A glutamate in a helix of the target, a MaoC-like domain-containing protein, lay where all three CDR loops of the starting nanobody converged. Around it were charged and polar residues, a hydrophobic patch and the target's C-terminal tail. All structures and binding outcomes described here were computed rather than measured.

Target sequence: MSDVISESALKSAKTEKNQKIYWDELKEGEQFSYGHYQVSEHENIDFAKRYDPMEFHVDPEKAKLSPIGALCASGIHTLGIMQRLTFDNIYTNWHIVAGRELRKCQFRLPVFVDDCLTVNMTIAKLSVDTRSDRGNAELTFDVKNAKGKTVLEVEGEIVLQRFPSI

Starting nanobody sequence: EVQLVESGGGLVQPGGSLTLSCAASGSTSIPKSMAWYRQAPGKKRELVAGILTDGRAYYADSVKGRFTISRDNAKNSVYLQMNSLRAEDTAVYYCAVRVTLWSSELHWGQGTLVTVSS

Modelled complex:
């Protein structure tokens, strides 16, 4: 008895190219390193004027006189950069339902103009949600500057779709 | 380029069994996950079962207890043991592999037909 595959079945297989990653496919301890992102002076000042207008974030001359000694990015801006890099490299491919929590947000070092940021993310813990069609992922983030020093540490939790029941 | 070859489909009576096999070649790394999907005529393609490199497996509710997925990492192969087959299991079964968690892309086989009919 021969196994004959129809032309229709062949064409159908070629059109199912992408499927977002379900919670069930994740593994605790998996690590991801991604980036880079360079913060220009213009972007630094624009963000800070809008959301965090401390003088050491918006005024280069006054920043030189501060204890930090140079213009630096708002910590909130650094958090936003982390989220953007994570979206572009990770979340766009995952079956994300929602973000649940950002916790343990620690601003470790200043981020200076023209610094280059990278992110190291770890899947720290996986658990089934109270809704059986969902799973939770606890993620840790370590954002590093070009010198390899940690500028931001974050612990967060997101909710993903589980493998669908049929 | 990863290439997938399925086998083991055929005609079987209700209550019968089949074993599907899929071998992945052309990859320099072990796939992160390997899975079986199926598509019945006029229906959406659905995930049936999947398995990770560490042997952790997951199943659609409709096949739990009847189907068993396994993999052989040395051969980059995945198997689907299908027992207690029913008419509603009739579909084209596709092997799929995920090489990386960096992309939503799956690599697909050409499919193998399973027909459950008395």
């Amino acid at each position: 008895m021969s196994d004959v595959i129809s032309e229709s079945a062949l064409k159908s297989a070629k059109t199912e190219k992408n499927q977002k990653i379900y919670w069930d496919e994740l593994k605790e301890g998996e690590q991801f390193s991604y980036g880079h992102y360079q913060v220009s002076e213009h972007e630094n000042i624009d963000f800070a004027k809008r959301y965090d207008p401390m003088e050491f974030h918006v005024d280069p001359e006054k920043a030189k006189l501060s204890p930090i000694g140079a213009l630096c990015a708002s910590g909130i801006h650094t958090l936003g950069i982390m989220q953007r890099l994570t979206f572009d490299n990770i979340y766009t491919n995952w079956h994300i339902v929602a973000g649940r929590e950002l916790r343990k947000c620690q601003f470790r070092l200043p981020v200076f103009v023209d610094d280059c940021l990278t992110v190291n993310m770890t899947i720290a813990k996986l658990s089934v949600d109270t809704r059986s069609d969902r799973g939770n992922a606890e993620l840790t983030f370590d954002v590093k500057n070009a010198k390899g020093k940690t500028v931001l540490e974050v612990e967060g939790e997101i909710v993903l779709q589980r493998f669908p029941s049929i | 380029e990863v290439q997938l070859v399925e086998s083991g489909g055929g005609l079987v009576q209700p209550g019968g069994s089949l074993t599907l096999s899929c071998a992945a070649s052309g990859s320099t790394s072990i796939p992160k996950s390997m899975a079986w999907y199926r598509q019945a005529p006029g229906k959406k393609r659905e995930l049936v079962a999947g398995i990770l490199t560490d042997g952790r497996a997951y199943y659609a509710d409709s096949v739990k207890g009847r189907f068993t997925i396994s993999r052989d990492n040395a051969k980059n192969s995945v198997y689907l043991q299908m027992n207690s087959l029913r008419a509603e299991d009739t579909a084209v079964y596709y092997c799929a592999v995920r090489v990386t968690l960096w992309s939503s892309e799956l690599h697909w086989g050409q499919g193998t037909l399973v027909t459950v009919s008395s």

Residues were numbered sequentially along each chain, not by an antibody scheme, which made that glutamate E25. Each candidate was built on and compared with the baseline, the best design up to that point.

The first candidate combined D54E in CDR2 with R98S in CDR3. Binder D54 had no stable contact, whereas R98 formed a salt bridge with target E25, lay against I21 and hydrogen-bonded to the Q19 backbone. Predicted affinity fell sharply, and the edits were dropped. No reliable pose emerged. Loss of the arginine's charge and reach was a plausible cause, although this pair alone could not separate the edits.

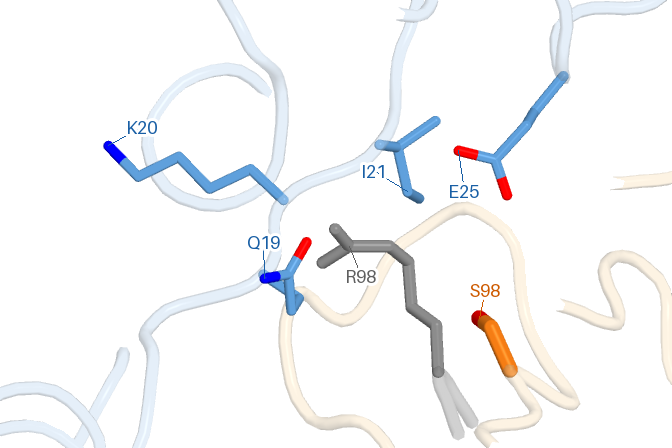
R98S is shown with target Q19, K20, I21 and E25, with the old side chain gray, the new one orange and target residues blue. Only one of the repeated predictions is pictured each time, with dashes for its possible hydrogen bonds; the text goes by what most predictions agree on, which may be fewer bonds.

R98Y put an aromatic side chain in place of the arginine that spanned target Q19, I21 and E25. This candidate ranked far worse and could not be placed with confidence. Tyrosine is large and can donate a hydrogen bond, but these properties apparently did not substitute for a positive charge beside E25.

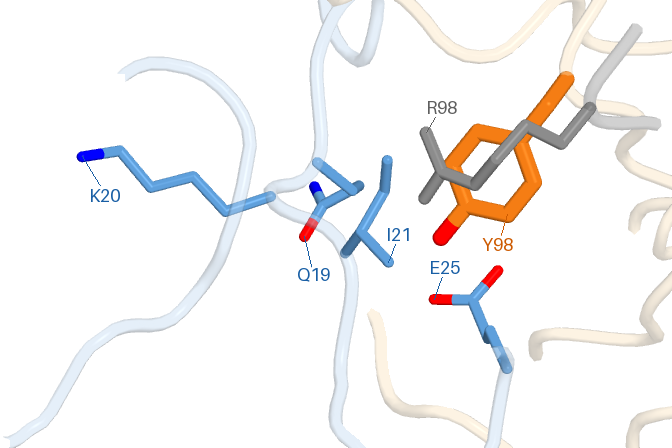
R98Y is overlaid on the earlier pose, beside target Q19, K20, I21 and E25.

L101P and L106F were made together in CDR3. Binder L101 rested against target I21, E30 and F32, with its backbone hydrogen-bonded to W94, while L106 touched target Q19 and paired backbones with K17. The modelled interaction became much weaker, with no dependable pose. Proline may have distorted the loop, or phenylalanine may have crowded its neighbours.

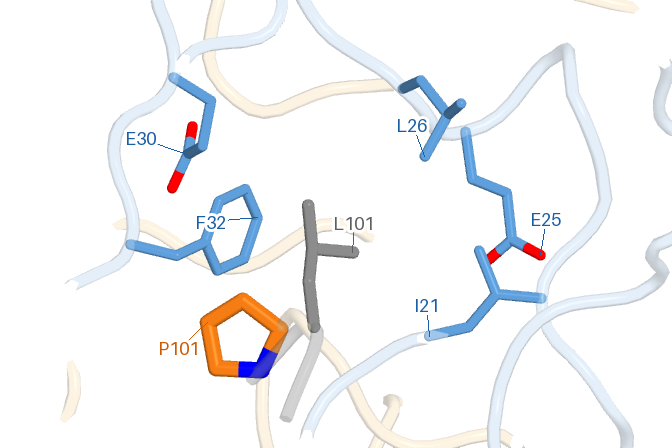
L101P is overlaid on the earlier pose, among target I21, E25, L26, E30 and F32.

R98S was then made alone, shortening the side chain that paired with target E25. By the model, this nanobody was far less likely to bind, and its placement was uncertain. The serine was thus damaging without D54E, probably because it could neither reach across the site nor complement the glutamate's charge.

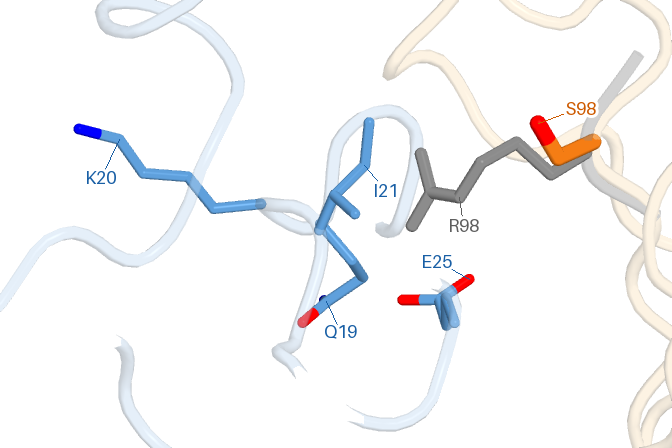
R98S is superposed on the earlier pose, with target Q19, K20, I21 and E25.

Y58H changed a CDR2 tyrosine that lay against target D24 and F163. Predicted affinity hardly moved, and the edit was not kept. Histidine retained the F163 contact but lost D24, suggesting that a smaller aromatic ring was adequate here.

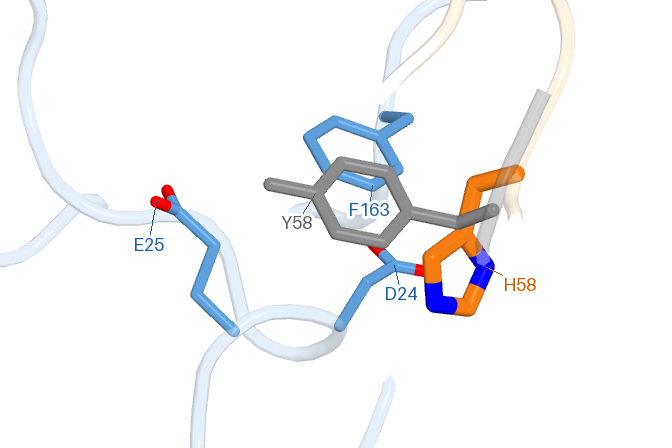
Y58H is shown with target D24, E25 and F163.

D54I replaced the CDR2 aspartate, which had no persistent partner, with a branched hydrophobic residue. The candidate ranked worse and gave no trustworthy pose. The contacts did not explain the loss, though aspartate may have suited the shape of the loop better.

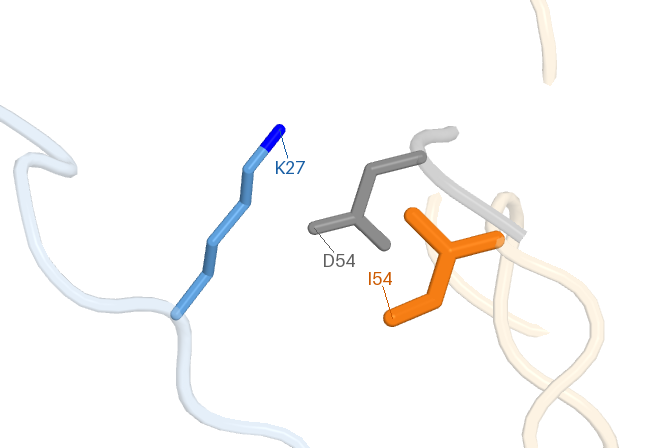
D54I is shown near target K27.

Y59I altered another CDR2 residue without a lasting target contact. The modelled interaction stayed about as strong, so the starting design remained the baseline. The isoleucine touched target I166, while binder Y58 reached target P164 and binder L101 reached target L26. These added contacts brought no evident net benefit.

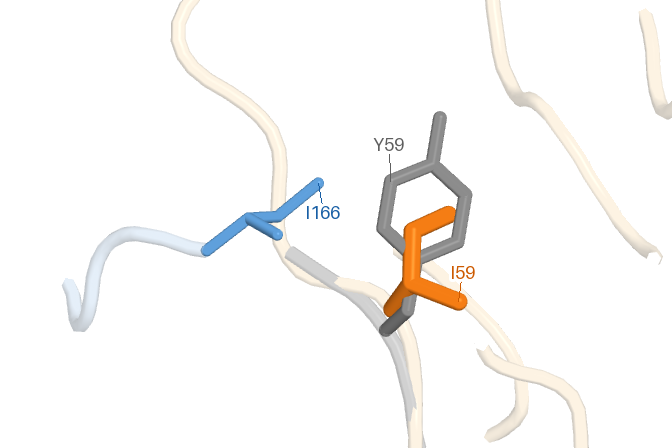
Y59I is shown beside target I166, with the old binder overlaid on the new pose.

W102R and S103T changed adjacent CDR3 residues. Binder W102 lay across target F32, S33, Y34 and I90, and S103 only grazed target I21 and N93. Predicted affinity rose, and this candidate became the baseline. R102 kept the F32 contact and the backbone bond to N93, adding hydrogen bonds to target N89 and the backbones of S33 and N89. T103 remained peripheral, and binder T53 gained a hydrogen bond to target K27. This edge of the hydrophobic patch may have suited a long side chain with a polar tip, but neither edit was tested alone.

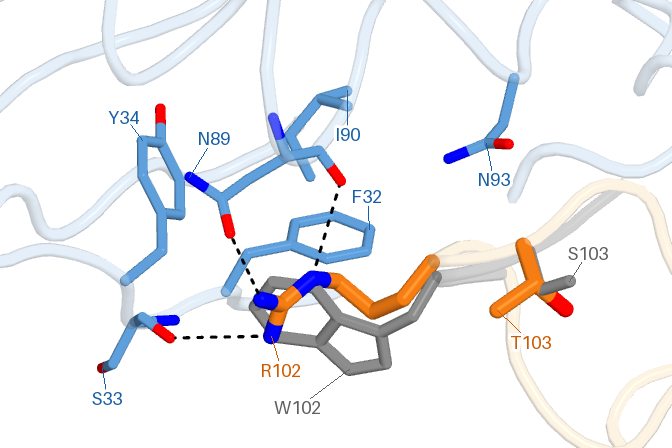
W102R and S103T are shown with target F32, S33, Y34, N89, I90 and N93.

The next candidate carried R98L and L101N, at the residues that engaged target E25 and the patch around I21 and F32, respectively. It ranked far below the baseline, and no convincing complex was obtained. A nonpolar residue facing the glutamate and a polar one facing the patch probably mismatched both surfaces, although their shares of the loss were unknown.

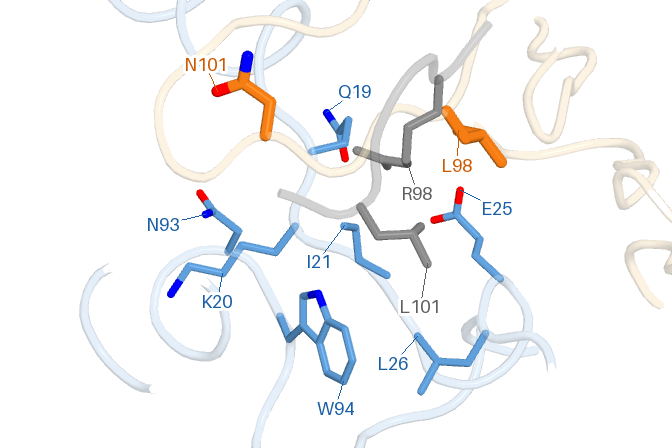
R98L and L101N are overlaid on the earlier pose, with target Q19, K20, I21, E25, L26, N93 and W94.

L101I substituted an isomer for the leucine that sat against target I21 and F32 and bonded through its backbone to W94. The modelled interaction weakened. Isoleucine still touched target I21, E25, L26, E30 and F32, but the W94 bond disappeared. Although binder R102 gained a salt bridge to target E30, binder T53 and R56 lost their hydrogen bonds, and R56 approached the like charge of target R162. Branching closer to the backbone may have changed how the whole nanobody was seated.

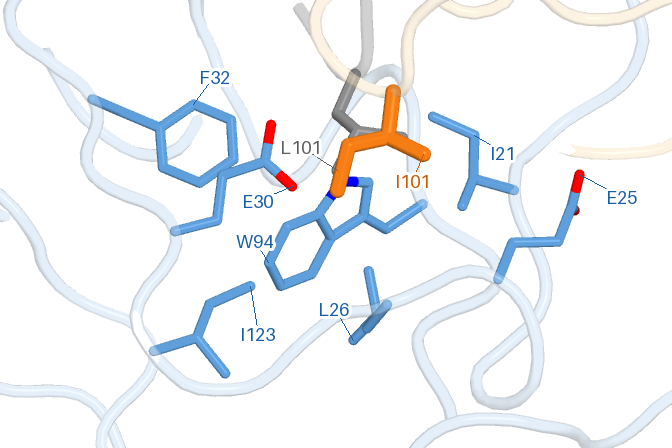
L101I is shown among target I21, E25, L26, E30, F32, W94 and I123.

L52H changed a CDR2 leucine that leaned on target E25. The candidate ranked far better and was adopted as the baseline. Histidine lay against both E25 and L26 and hydrogen-bonded to the target D24 backbone. In the framework, binder Y37 engaged target Q19 and F163, and the L47 backbone bonded to target S165, while some hydrogen bonds were lost, including that from binder S33 to target E25. The likely advantage was a ring that could preserve packing while satisfying a backbone group, which leucine's side chain could not do.

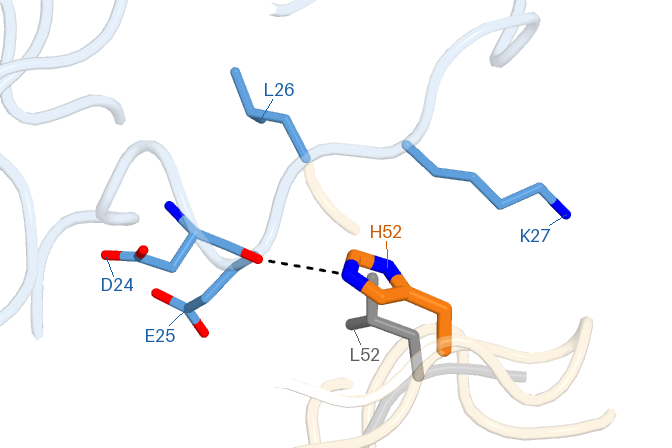
L52H is shown with target D24, E25, L26 and K27.

S104T added a methyl group to a CDR3 serine that hydrogen-bonded to target N18 and, through its backbone, to Q19 and N93. The ranking was essentially unchanged, and serine was retained. Threonine kept the N18 and Q19 bonds and packed more broadly, reaching K20, but lost the N93 bond. The gains and losses may have cancelled.

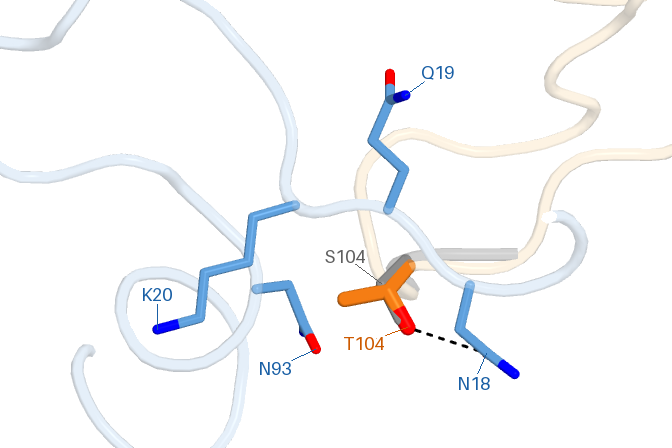
S104T is shown with target N18, Q19, K20 and N93.

D54Y was paired with R98S. In this baseline, binder D54 brushed target K27, and R98 bonded to the target Q19 and K20 backbones as well as pairing with E25. Predicted affinity dropped steeply, leaving no credible pose. The result matched the earlier effect of R98S alone and therefore said little about the tyrosine.

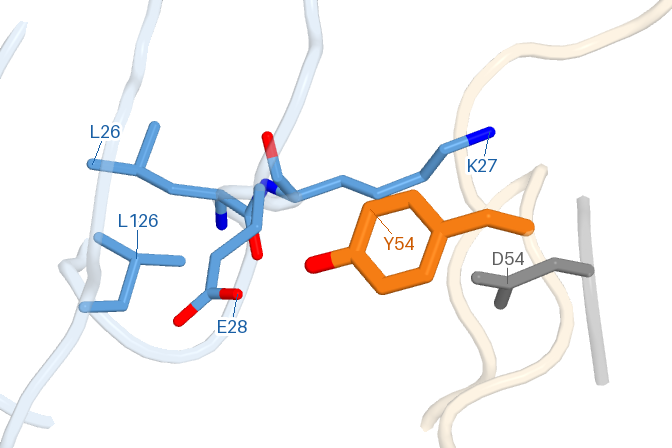
D54Y is overlaid on the earlier pose, near target L26, K27, E28 and L126.

S104P introduced a ring at the serine that bonded to target N18, Q19 and N93. By the model, binding was about as likely as before, and the baseline stood. Proline lay against the same residues and kept only the backbone bond with Q19. That bond survived with serine, threonine and proline alike, suggesting that the backbone mattered more here than the hydroxyl.

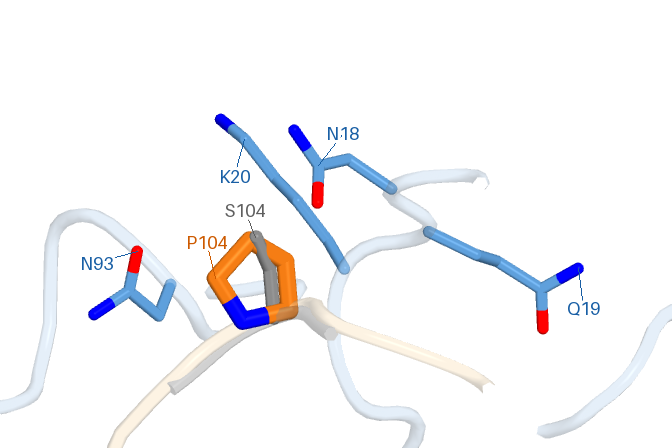
S104P is shown with target N18, Q19, K20 and N93, with the old binder overlaid on the new pose.

D54W and Y58L were combined in CDR2, where D54 had skimmed target K27 and Y58 had contacted target D24, F163 and I166. The modelled interaction got much weaker. Tryptophan settled against target L26 and K27, but leucine retained only F163, and binder Y37 lost its contacts with target Q19 and F163. Either edit could have been responsible, since a hydrophobic residue at 54 had already fared poorly and leucine lacked the aromatic ring that histidine had preserved at 58.

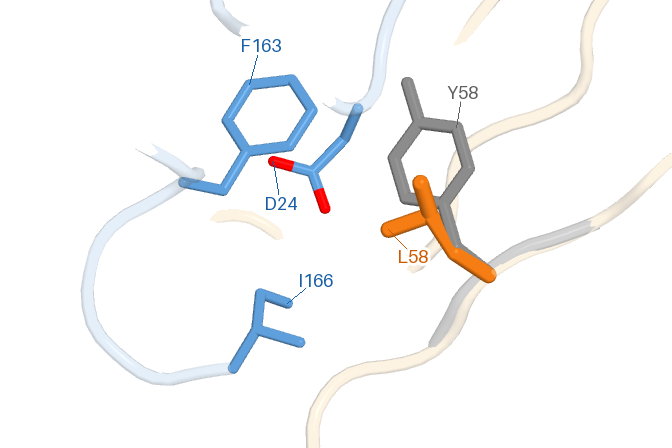
Y58L is shown with target D24, F163 and I166, with the old binder overlaid on the new pose.

S33T enlarged a CDR1 serine that by then made only marginal contact with target E25. The model judged this candidate more likely to bind, and the edit was carried forward. Threonine packed against E25, while binder R98 gave up its bond to the target K20 backbone. The extra methyl group probably filled a small gap beside the glutamate.

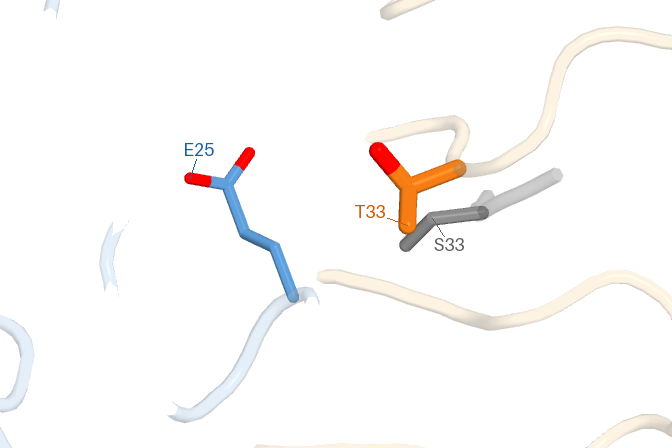
S33T is shown beside target E25.

L101R and R102P replaced the leucine seated on target I21, L26, E30 and F32 and the arginine bonded to target S33, N89 and N93. This candidate ranked far worse. Neither new residue held a stable contact, and the pose shifted, bringing the nanobody's N terminus against target S12 and A13. A charge in the hydrophobic patch, a proline constraint on the loop, or both could have dislodged this part of CDR3.

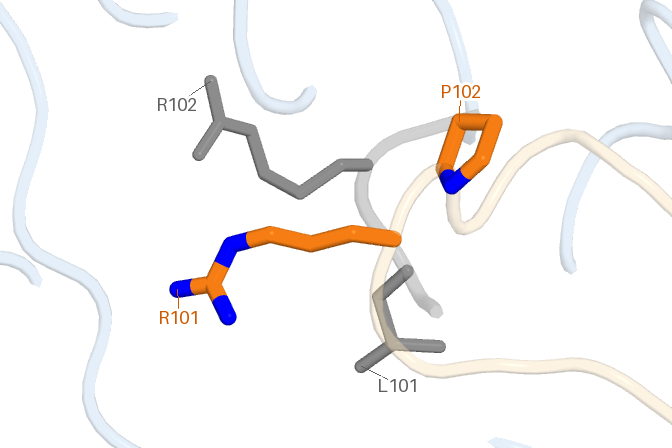
L101R and R102P are shown with the old binder overlaid on the new pose and no target residue near enough to draw.

K32R and R56E changed a CDR1 lysine that formed a salt bridge with target E30 and a CDR2 arginine that bonded to the target L26 backbone. Predicted affinity fell. R32 kept the salt bridge and bonded to the E25 backbone, but E56 found no steady partner. Binder T33 lost its packing on target E25 and binder H52 its bond to target D24, while new contacts formed at target A13. Glutamate's inability to donate the arginine's hydrogen bond may have contributed, although the edits were not separated.

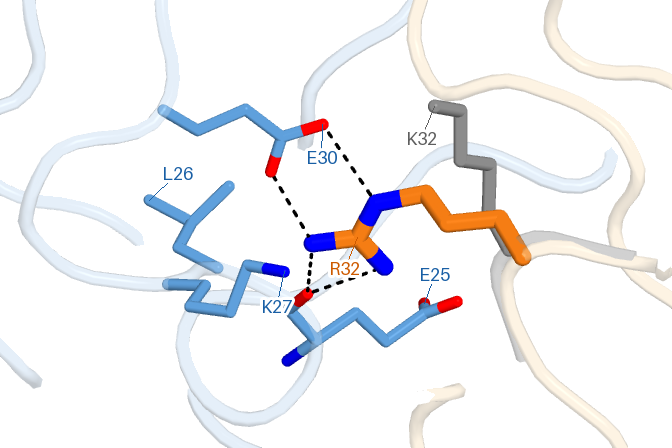
K32R is shown with target E25, L26, K27 and E30, with the old binder overlaid on the new pose.

The best design overall carried S33T, L52H, W102R and S103T. It ranked far better than the starting nanobody, and its interface was predicted with confidence.

Final sequence: EVQLVESGGGLVQPGGSLTLSCAASGSTSIPKTMAWYRQAPGKKRELVAGIHTDGRAYYADSVKGRFTISRDNAKNSVYLQMNSLRAEDTAVYYCAVRVTLRTSELHWGQGTLVTVSS

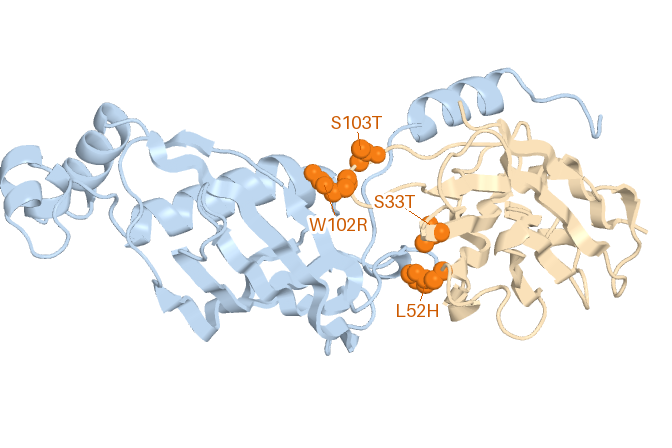
The final complex is shown with the target pale blue, the binder pale orange and the side chains that differ from the start as orange spheres.

Taken together, the predictions favored a binder that surrounded target E25, with arginine at 98 for the salt bridge, histidine at 52 to pack and bond to the neighbouring backbone, and threonine at 33 for a close fit. They also favored leucine at 101 on the patch formed by target I21, L26 and F32. At the polar edge of that patch, arginine at 102 and threonine at 103 were preferred as a pair. Binder position 58 accepted either tyrosine or histidine against target F163, and position 104 accepted small residues that preserved the backbone pairing with target Q19.

The predictions disfavored every candidate that replaced binder R98 or L101, even with isoleucine for leucine, as well as isoleucine in place of D54. On the weaker evidence of paired edits, they also argued against a bulky residue at 54, loss of the aromatic ring at 58, proline at 102 and a negative charge at 56.